How do you cover a greasy patch of protein without leaving the polar groups around it stranded? This site on an odorant binding protein from Ditrysia poses that problem: it is mostly helical, with methionines and leucines set among lysines, serines and glutamines. The structures and binding effects described here are all computed, not measured.

The target sequence: MTRQQLKNSGKLMKKSCMPKNDVTEDDVGQIEQGKFLENRNVMCYIACIYTMTQVVKNNKLSYDAVIKQVDVMFPAEMRDAVKAAATYCKDVAKKYKDLCEASYWTAKCMYDFDAVNFVFP

The starting design, a 65-residue minibinder: QLEELIQIAYQFGPLAQEAVEAFEEDLENDEDLDEEVLEEYEEDLYDFIEFFALLRGGFEAFLAQ

Here is the predicted structure of the unmutated complex.
């Protein structure tokens, strides 16, 4: 898929995950631009997106599922960069038992590593 | 075309159905629908269907259209 197609498909996931987690567009609309509010509802929104993209297994982020999804979904020119970010950040989730916290800090780690190639609805 | 895409999207299981239900509610509550806005809804839904089809390793009915 192209980067624009990923953004378009993400809009439906966003519309499902925002009301489930009681967040507004102001809360979550700039995550791709690096606005990571340290708010539990925002953290659970991020976990909801990861659940919908099927990278959550047994209520935990799966590094292997992330790598598989990147190979299936991302434009070929982005795949190495996105995988490098995921690999760099793969141990962040291990610090947290809570899926919402694990998801938030993993997403922030990947953004901080390579903001240009970070895509998030 | 939009109703046909909605029917296709419902076939992708519970997570897709949740998102499509939210999408439909948003569409029903949109007071400023015109043809350009409807095209945006159709593009978003089409790309969502492609996303879930790729996750499942091929949506043959979708590709056959």
């Amino acid at each position: 898929m192209t980067r624009q197609q990923l953004k378009n498909s993400g809009k439906l996931m966003k519309k499902s995950c925002m009301p489930k987690n009681d967040v507004t567009e102001d809360d979550v609309g700039q995550i791709e631009q690096g606005k990571f509010l340290e708010n539990r509802n925002v953290m659970c929104y991020i976990a909801c997106i990861y659940t919908m993209t099927q990278v959550v297994k047994n209520n935990k982020l799966s590094y292997d599922a992330v790598i598989k999804q990147v190979d299936v979904m991302f434009p070929a020119e982005m795949r190495d960069a996105v995988k490098a970010a995921a690999t760099y950040c793969k141990d962040v989730a291990k610090k947290y038992k809570d899926l919402c916290e694990a998801s938030y800090w993993t997403a922030k780690c990947m953004y901080d590593f390579d903001a240009v190639n970070f895509v998030f609805p | 075309q939009l109703e046909e895409l909605i029917q296709i999207a419902y076939q992708f299981g519970p997570l897709a159905q949740e998102a499509v239900e939210a999408f439909e509610e948003d569409l029903e509550n949109d007071e400023d629908l015109d043809e350009e806005v409807l095209e945006e809804y159709e593009e978003d839904l089409y790309d969502f269907i492609e996303f879930f089809a790729l996750l499942r390793g091929g949506f043959e009915a979708f590709l056959a259209q």

The binder meets the target with its second and third helices. Each mutant is built on the incumbent, the best design so far, and compared with it.

What does Phe51Ile do in the third helix?

Prediction: it is harmless, but no improvement, so Phe51 stays. The ring lies against the target's Met1, Leu6, Ser9, Met13, Thr53 and Met73, while isoleucine reaches only Met1, Leu6 and Ser9. The binder's Leu54 and Leu55 pick up target Val72, which may compensate.

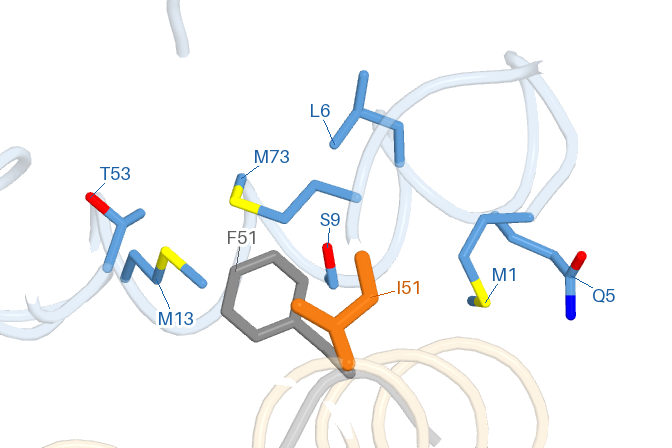
Phe51Ile near target Met1, Leu6, Met13 and Met73, with the old side chain gray, the new one orange and target residues blue. The close-ups each come from a single predicted structure, whose polar contacts are dashed; the text follows the consensus of the predictions, so the two can differ.

How does Asp47Trp fare in the same helix?

Prediction: the mutant binds more weakly. Aspartate hydrogen-bonds to the target's Gln5 and Asn8. With tryptophan the model cannot place the binder reliably, perhaps because a bulky ring cannot accept those bonds.

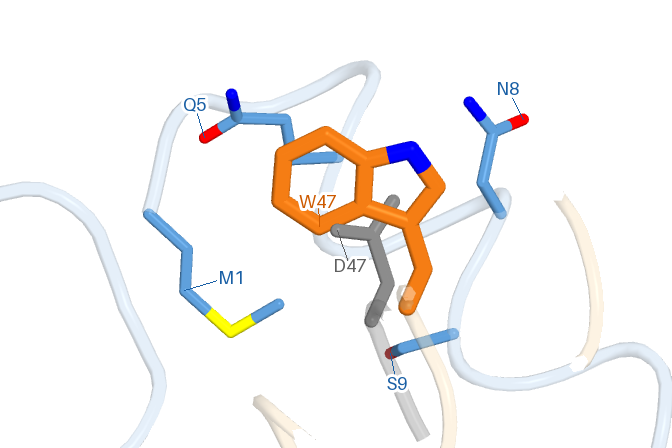
Asp47Trp beside target Gln5, Asn8 and Ser9.

And Asp47Phe, with a smaller ring?

Prediction: this is harmful too, and again no dependable complex emerges. Phenylalanine offers the target's amides no polar partner, so both results suggest that this spot suits a small hydrogen-bond acceptor.

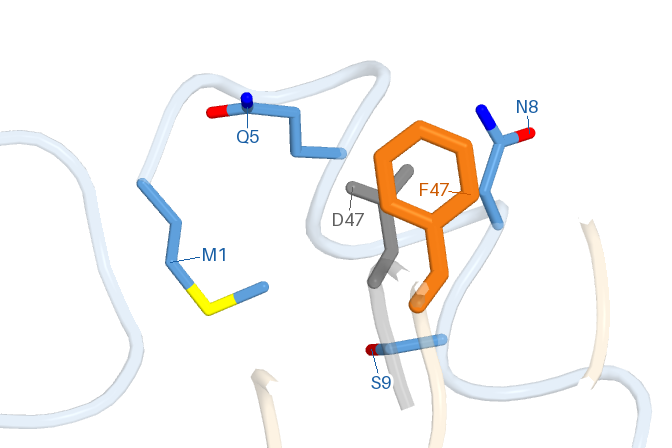
Asp47Phe beside target Gln5, Asn8 and Ser9.

What comes of Phe52Met?

Prediction: a gain, and the mutant becomes the incumbent. The phenylalanine only grazes the target's Met13, Met52 and Gln54, and the methionine just brushes target Met52. The binder's Asp47 adds a backbone hydrogen bond to target Ser9, so a flexible chain may let the helix settle differently.

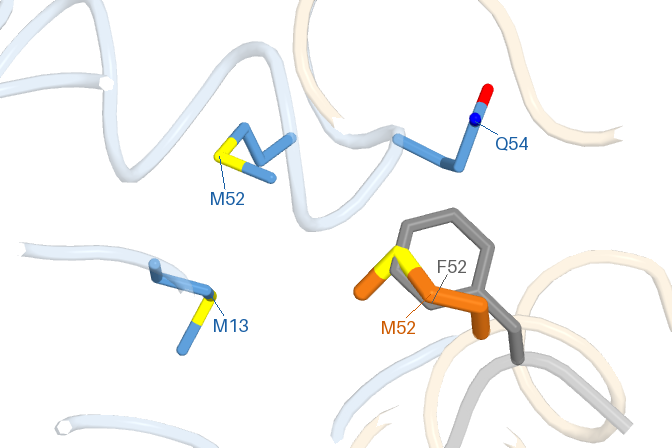
Phe52Met near target Met13, Met52 and Gln54.

What about Asp44Gln/Phe48Leu?

Prediction: a large loss, with no reliable binding geometry. In the incumbent, Asp44 forms a salt bridge with target Lys11, and Phe48 rests on target Leu12, Met13 and Met52. The charge and the ring vanish together, so their shares of the damage are unknown.

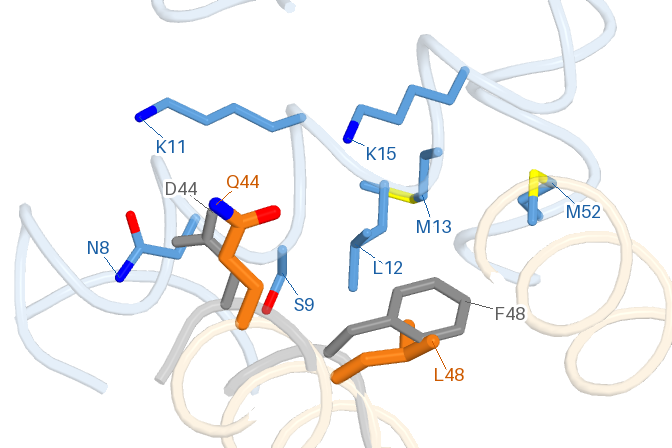
Asp44Gln/Phe48Leu with target Lys11, Leu12, Met13 and Met52.

How does the target respond to Asp47Asn/Phe48Tyr?

Prediction: the mutant is far less likely to bind, and its position is uncertain. Asparagine removes the charge beside target Gln5 and Asn8, while tyrosine brings a hydroxyl to a nonpolar patch. Either modest change could be responsible.

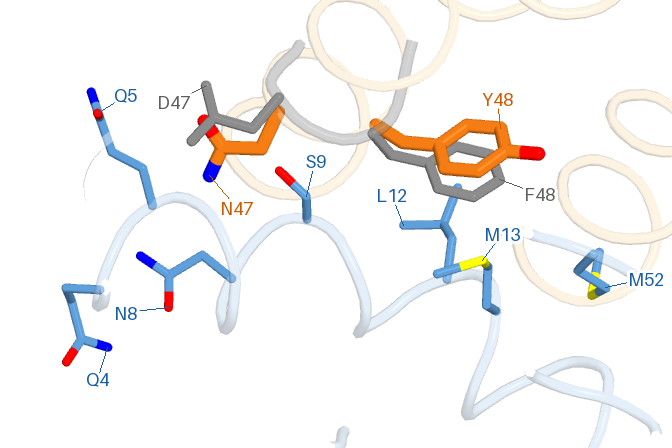
Asp47Asn/Phe48Tyr with target Gln5, Asn8, Leu12 and Met13.

What happens with Leu55Arg, farther along the third helix?

Prediction: weaker binding. Leucine nestles against the target's Thr53, Gln69 and Met73. Arginine still touches Met73 and hydrogen-bonds to Gln69, but it brings a positive charge close to target Lys57, which probably repels it.

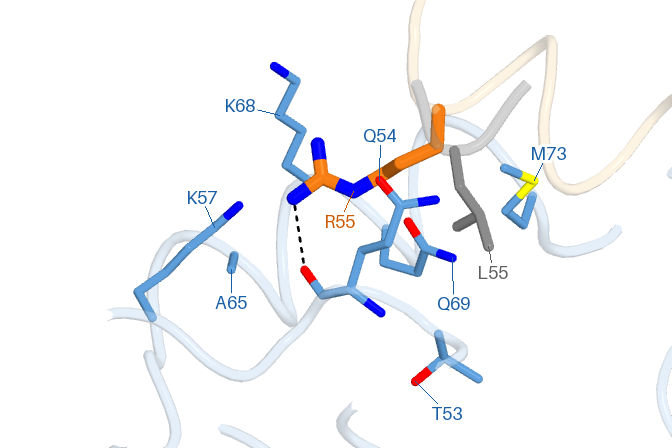
Leu55Arg among target Thr53, Lys57, Gln69 and Met73.

Where does Phe23Leu/Leu45Tyr leave the design?

Prediction: at a loss. In the second helix, leucine keeps the ring's contacts with target Leu12 and Lys15. In the third, tyrosine gives up the old leucine's faint touch on target Leu12. The binder's Asp44 also packs less against target Lys11, but neither substitution can be singled out.

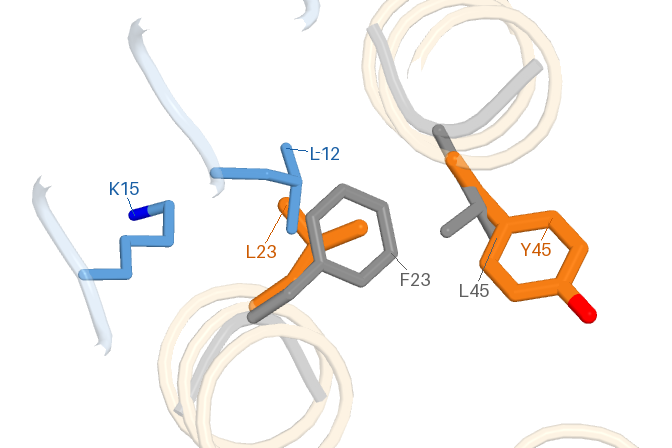
Phe23Leu/Leu45Tyr with target Leu12 and Lys15.

What does Phe48Ala do by itself?

Prediction: it is very harmful, leaving no trustworthy complex. A methyl group cannot cover the target's Leu12, Met13 and Met52 as the ring does. This implicates Phe48 as an anchor, consistent with both double mutants that replace it.

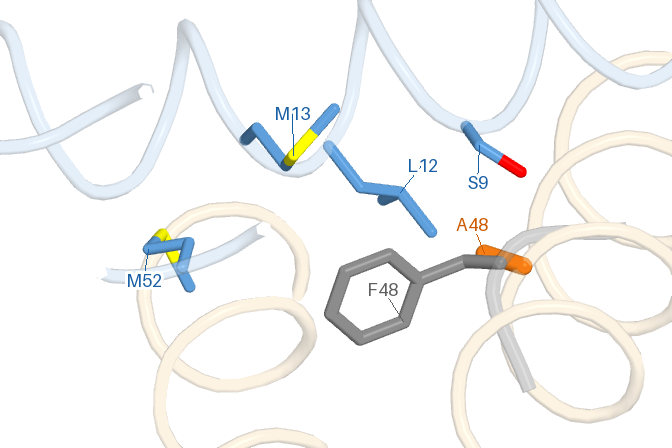
Phe48Ala facing target Ser9, Leu12, Met13 and Met52.

What is the effect of Glu18Asp/Leu54Gln?

Prediction: the mutant binds more tightly and takes over as incumbent. The shorter acid in the second helix keeps the salt bridge to target Lys20, and now rests on target Ser16 instead of hydrogen-bonding to it. Glutamine only skims target Met1, which leucine lay against. Elsewhere, the binder's Leu55, Phe59 and Phe62 gain contacts with the target's Val72, Gln54 and Asp64, respectively. The credit belongs to the pair.

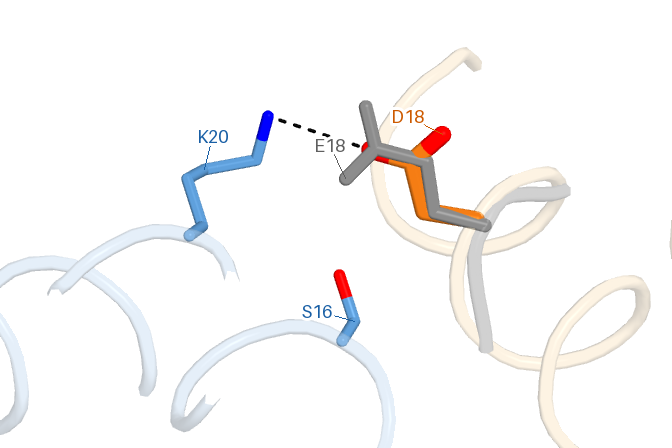
Glu18Asp beside target Ser16 and Lys20.

How does Phe51Val compare?

Prediction: essentially no change, and Phe51 is retained. Valine keeps only target Met1 and Ser9 from the ring's broad footprint. As with isoleucine, much of that packing appears dispensable.

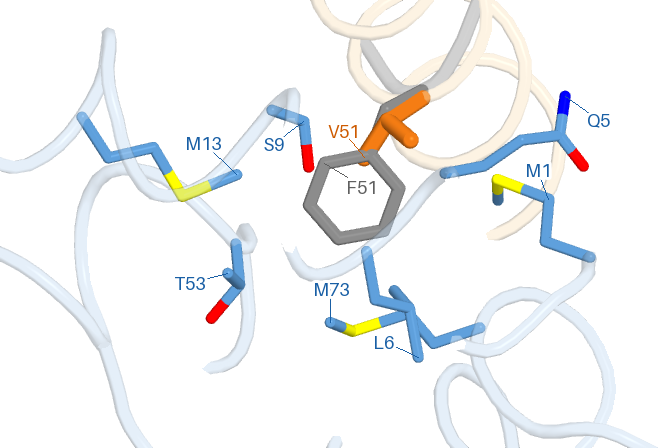
Phe51Val near target Met1, Leu6, Ser9 and Met73.

What follows from Gln54Phe on the binder?

Prediction: a loss. The ring settles onto target Met1 and Val72, which glutamine hardly reaches. Meanwhile the binder's Leu15 loses target Ser16, Lys20 and Cys48, so the local packing may come at the price of a shifted fit.

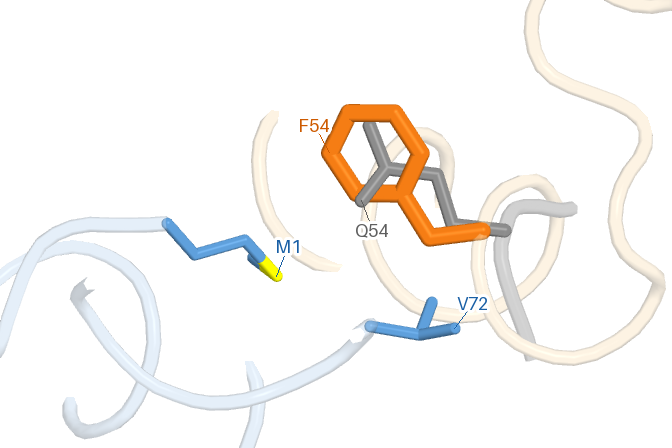
Gln54Phe beside target Met1 and Val72.

How does Met52Ile/Phe59Gln turn out?

Prediction: the mutant is less likely to bind. Isoleucine loses the methionine's light touch on target Met13 and Met52, and glutamine scarcely meets target Gln54, where Phe59 rested. Branching in the helix or loss of the ring could each contribute.

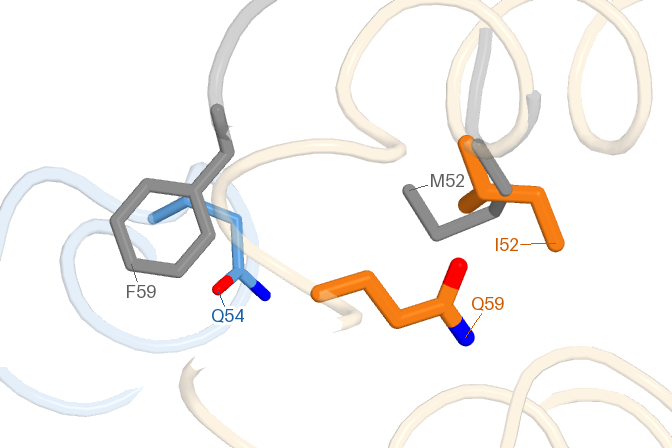
Met52Ile/Phe59Gln near target Gln54, with the old binder laid onto the new pose.

What does Leu55Arg do in the current incumbent?

Prediction: it is harmful again. Arginine hydrogen-bonds to the backbone of target Gln54 but abandons the leucine's packing on target Thr53, Gln69, Val72 and Met73. Its charge once more sits near target Lys57.

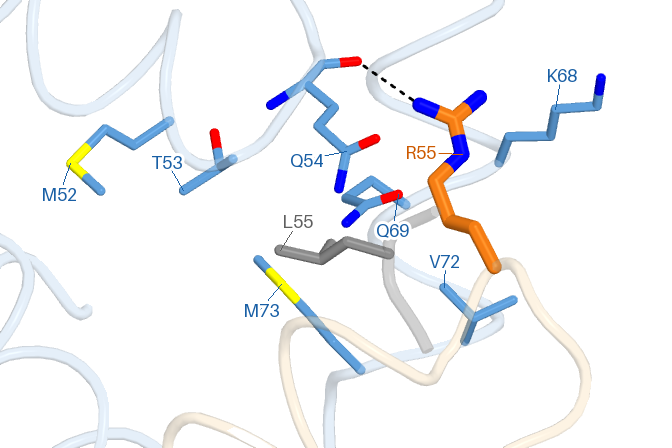
Leu55Arg among target Thr53, Gln54, Gln69, Val72 and Met73.

What about Phe23Met in the second helix?

Prediction: weaker binding. Methionine touches target Leu12 and Lys15 just as phenylalanine does, and the binder's Leu15 slips off target Cys48. The contacts explain little, though a preference for a flat, rigid ring would also fit the earlier leucine mutant.

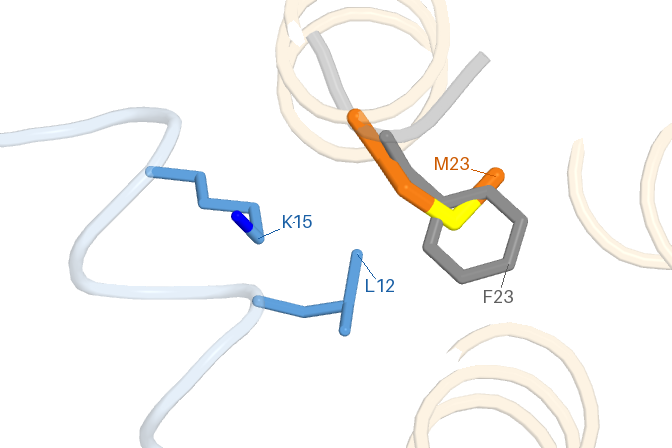
Phe23Met against target Leu12 and Lys15.

How does the design respond to Leu15Lys/Phe59Thr?

Prediction: the pair is harmful. Lysine keeps the leucine's contacts with target Cys48, Thr51 and Met52 but loses target Lys20, and threonine no longer reaches target Gln54. A charge on a largely nonpolar surface may be costly, as may the missing ring.

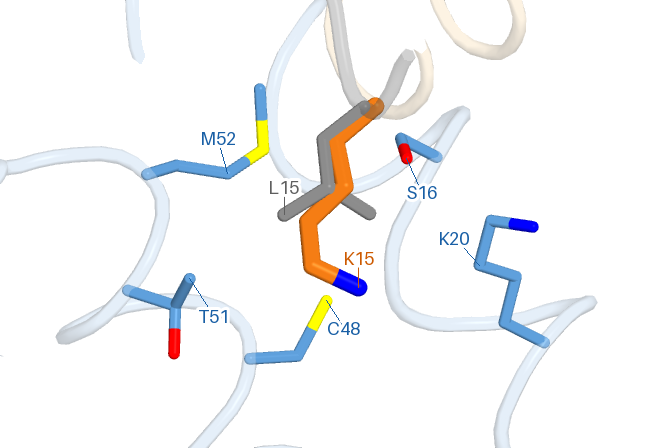
Leu15Lys with target Ser16, Lys20, Cys48, Thr51 and Met52.

What does Phe12Leu do in the first helix?

Prediction: it is helpful, and this mutant is the new incumbent. Neither side chain makes lasting contact with the target, so the effect is presumably indirect. The binder's Asp18 packs onto target Lys20, and its Leu15 trades target Ser16, Lys20 and Cys48 for Gln54. Similar shifts accompany Gln54Phe, so they explain neither outcome on their own.

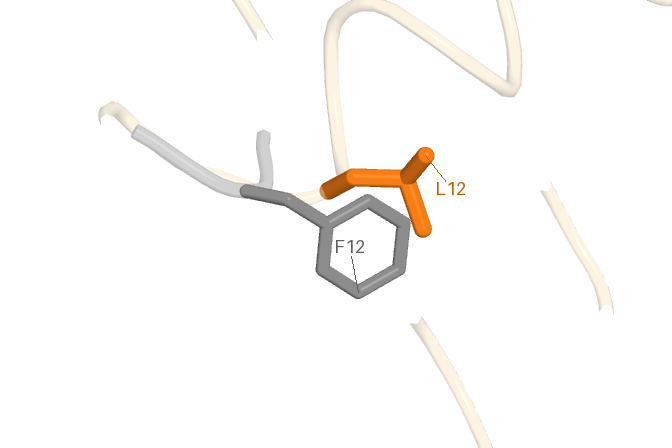
Phe12Leu, with no target residue close enough to be drawn.

What comes of Arg56Tyr in the third helix?

Prediction: a loss. Both side chains only graze target Gln54. The cost may arise next door, where the binder's Leu55 loses its backbone hydrogen bond to target Gln69.

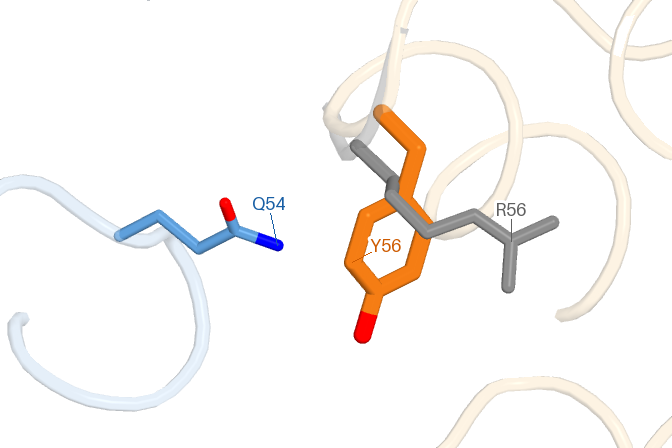
Arg56Tyr near target Gln54.

And Leu55Gly?

Prediction: the mutant binds more weakly. Glycine gives up the leucine's hold on target Thr53, Gln69, Val72 and Met73, and may also loosen the helix. Together with the arginine results, this points to a need for nonpolar bulk here.

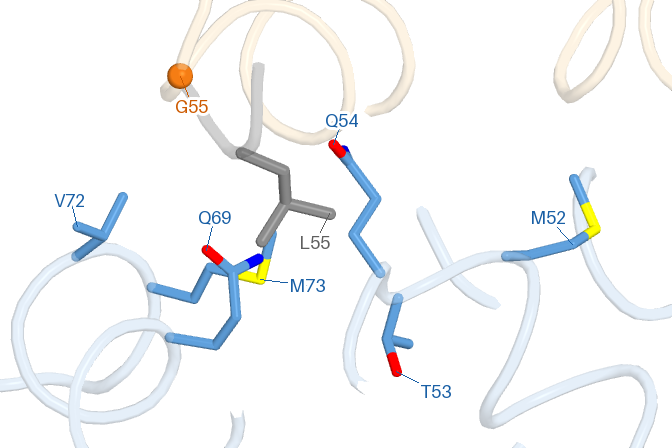
Leu55Gly facing target Thr53, Gln69, Val72 and Met73.

The best design overall carries Phe12Leu/Glu18Asp/Phe52Met/Leu54Gln. It has a confidently modelled interface and is predicted to bind far more tightly than the start.

Its sequence: QLEELIQIAYQLGPLAQDAVEAFEEDLENDEDLDEEVLEEYEEDLYDFIEFMAQLRGGFEAFLAQ

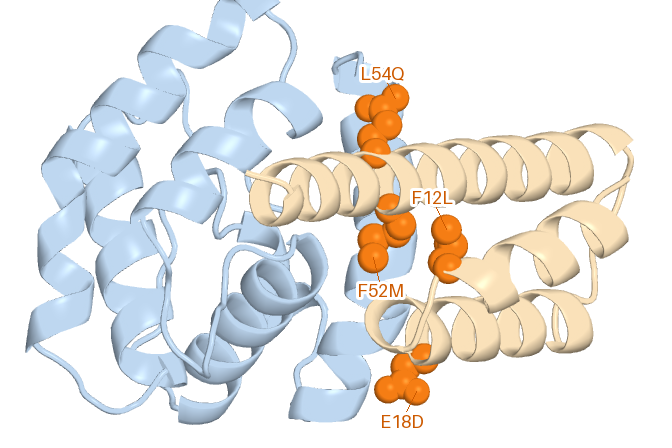
The whole final complex, with the target pale blue, the binder pale orange and side chains that differ from the start as orange spheres.

For this target, the predictions favor a nonpolar center bordered by acids. The binder's Phe48 should cover the patch around target Leu12 and Met52, with Phe23 beside it on target Leu12 and Lys15. Leu55 suits the surface around target Val72 and Met73, while binder position 51 tolerates smaller hydrophobic side chains. Around the border, Asp47 is favored opposite target Gln5 and Asn8. The binder's Asp18, Asp26 and Asp44 pair with the target's Lys20, Lys15 and Lys11, although none of these salt bridges is tested alone.

The predictions argue against aromatic rings at binder position 47, shrinking Phe48, and either glycine or a positive charge at 55. At the fringe and away from the interface, they favor methionine at 52, glutamine at 54 and leucine at 12 over phenylalanine, so a larger side chain is no guarantee of a better fit.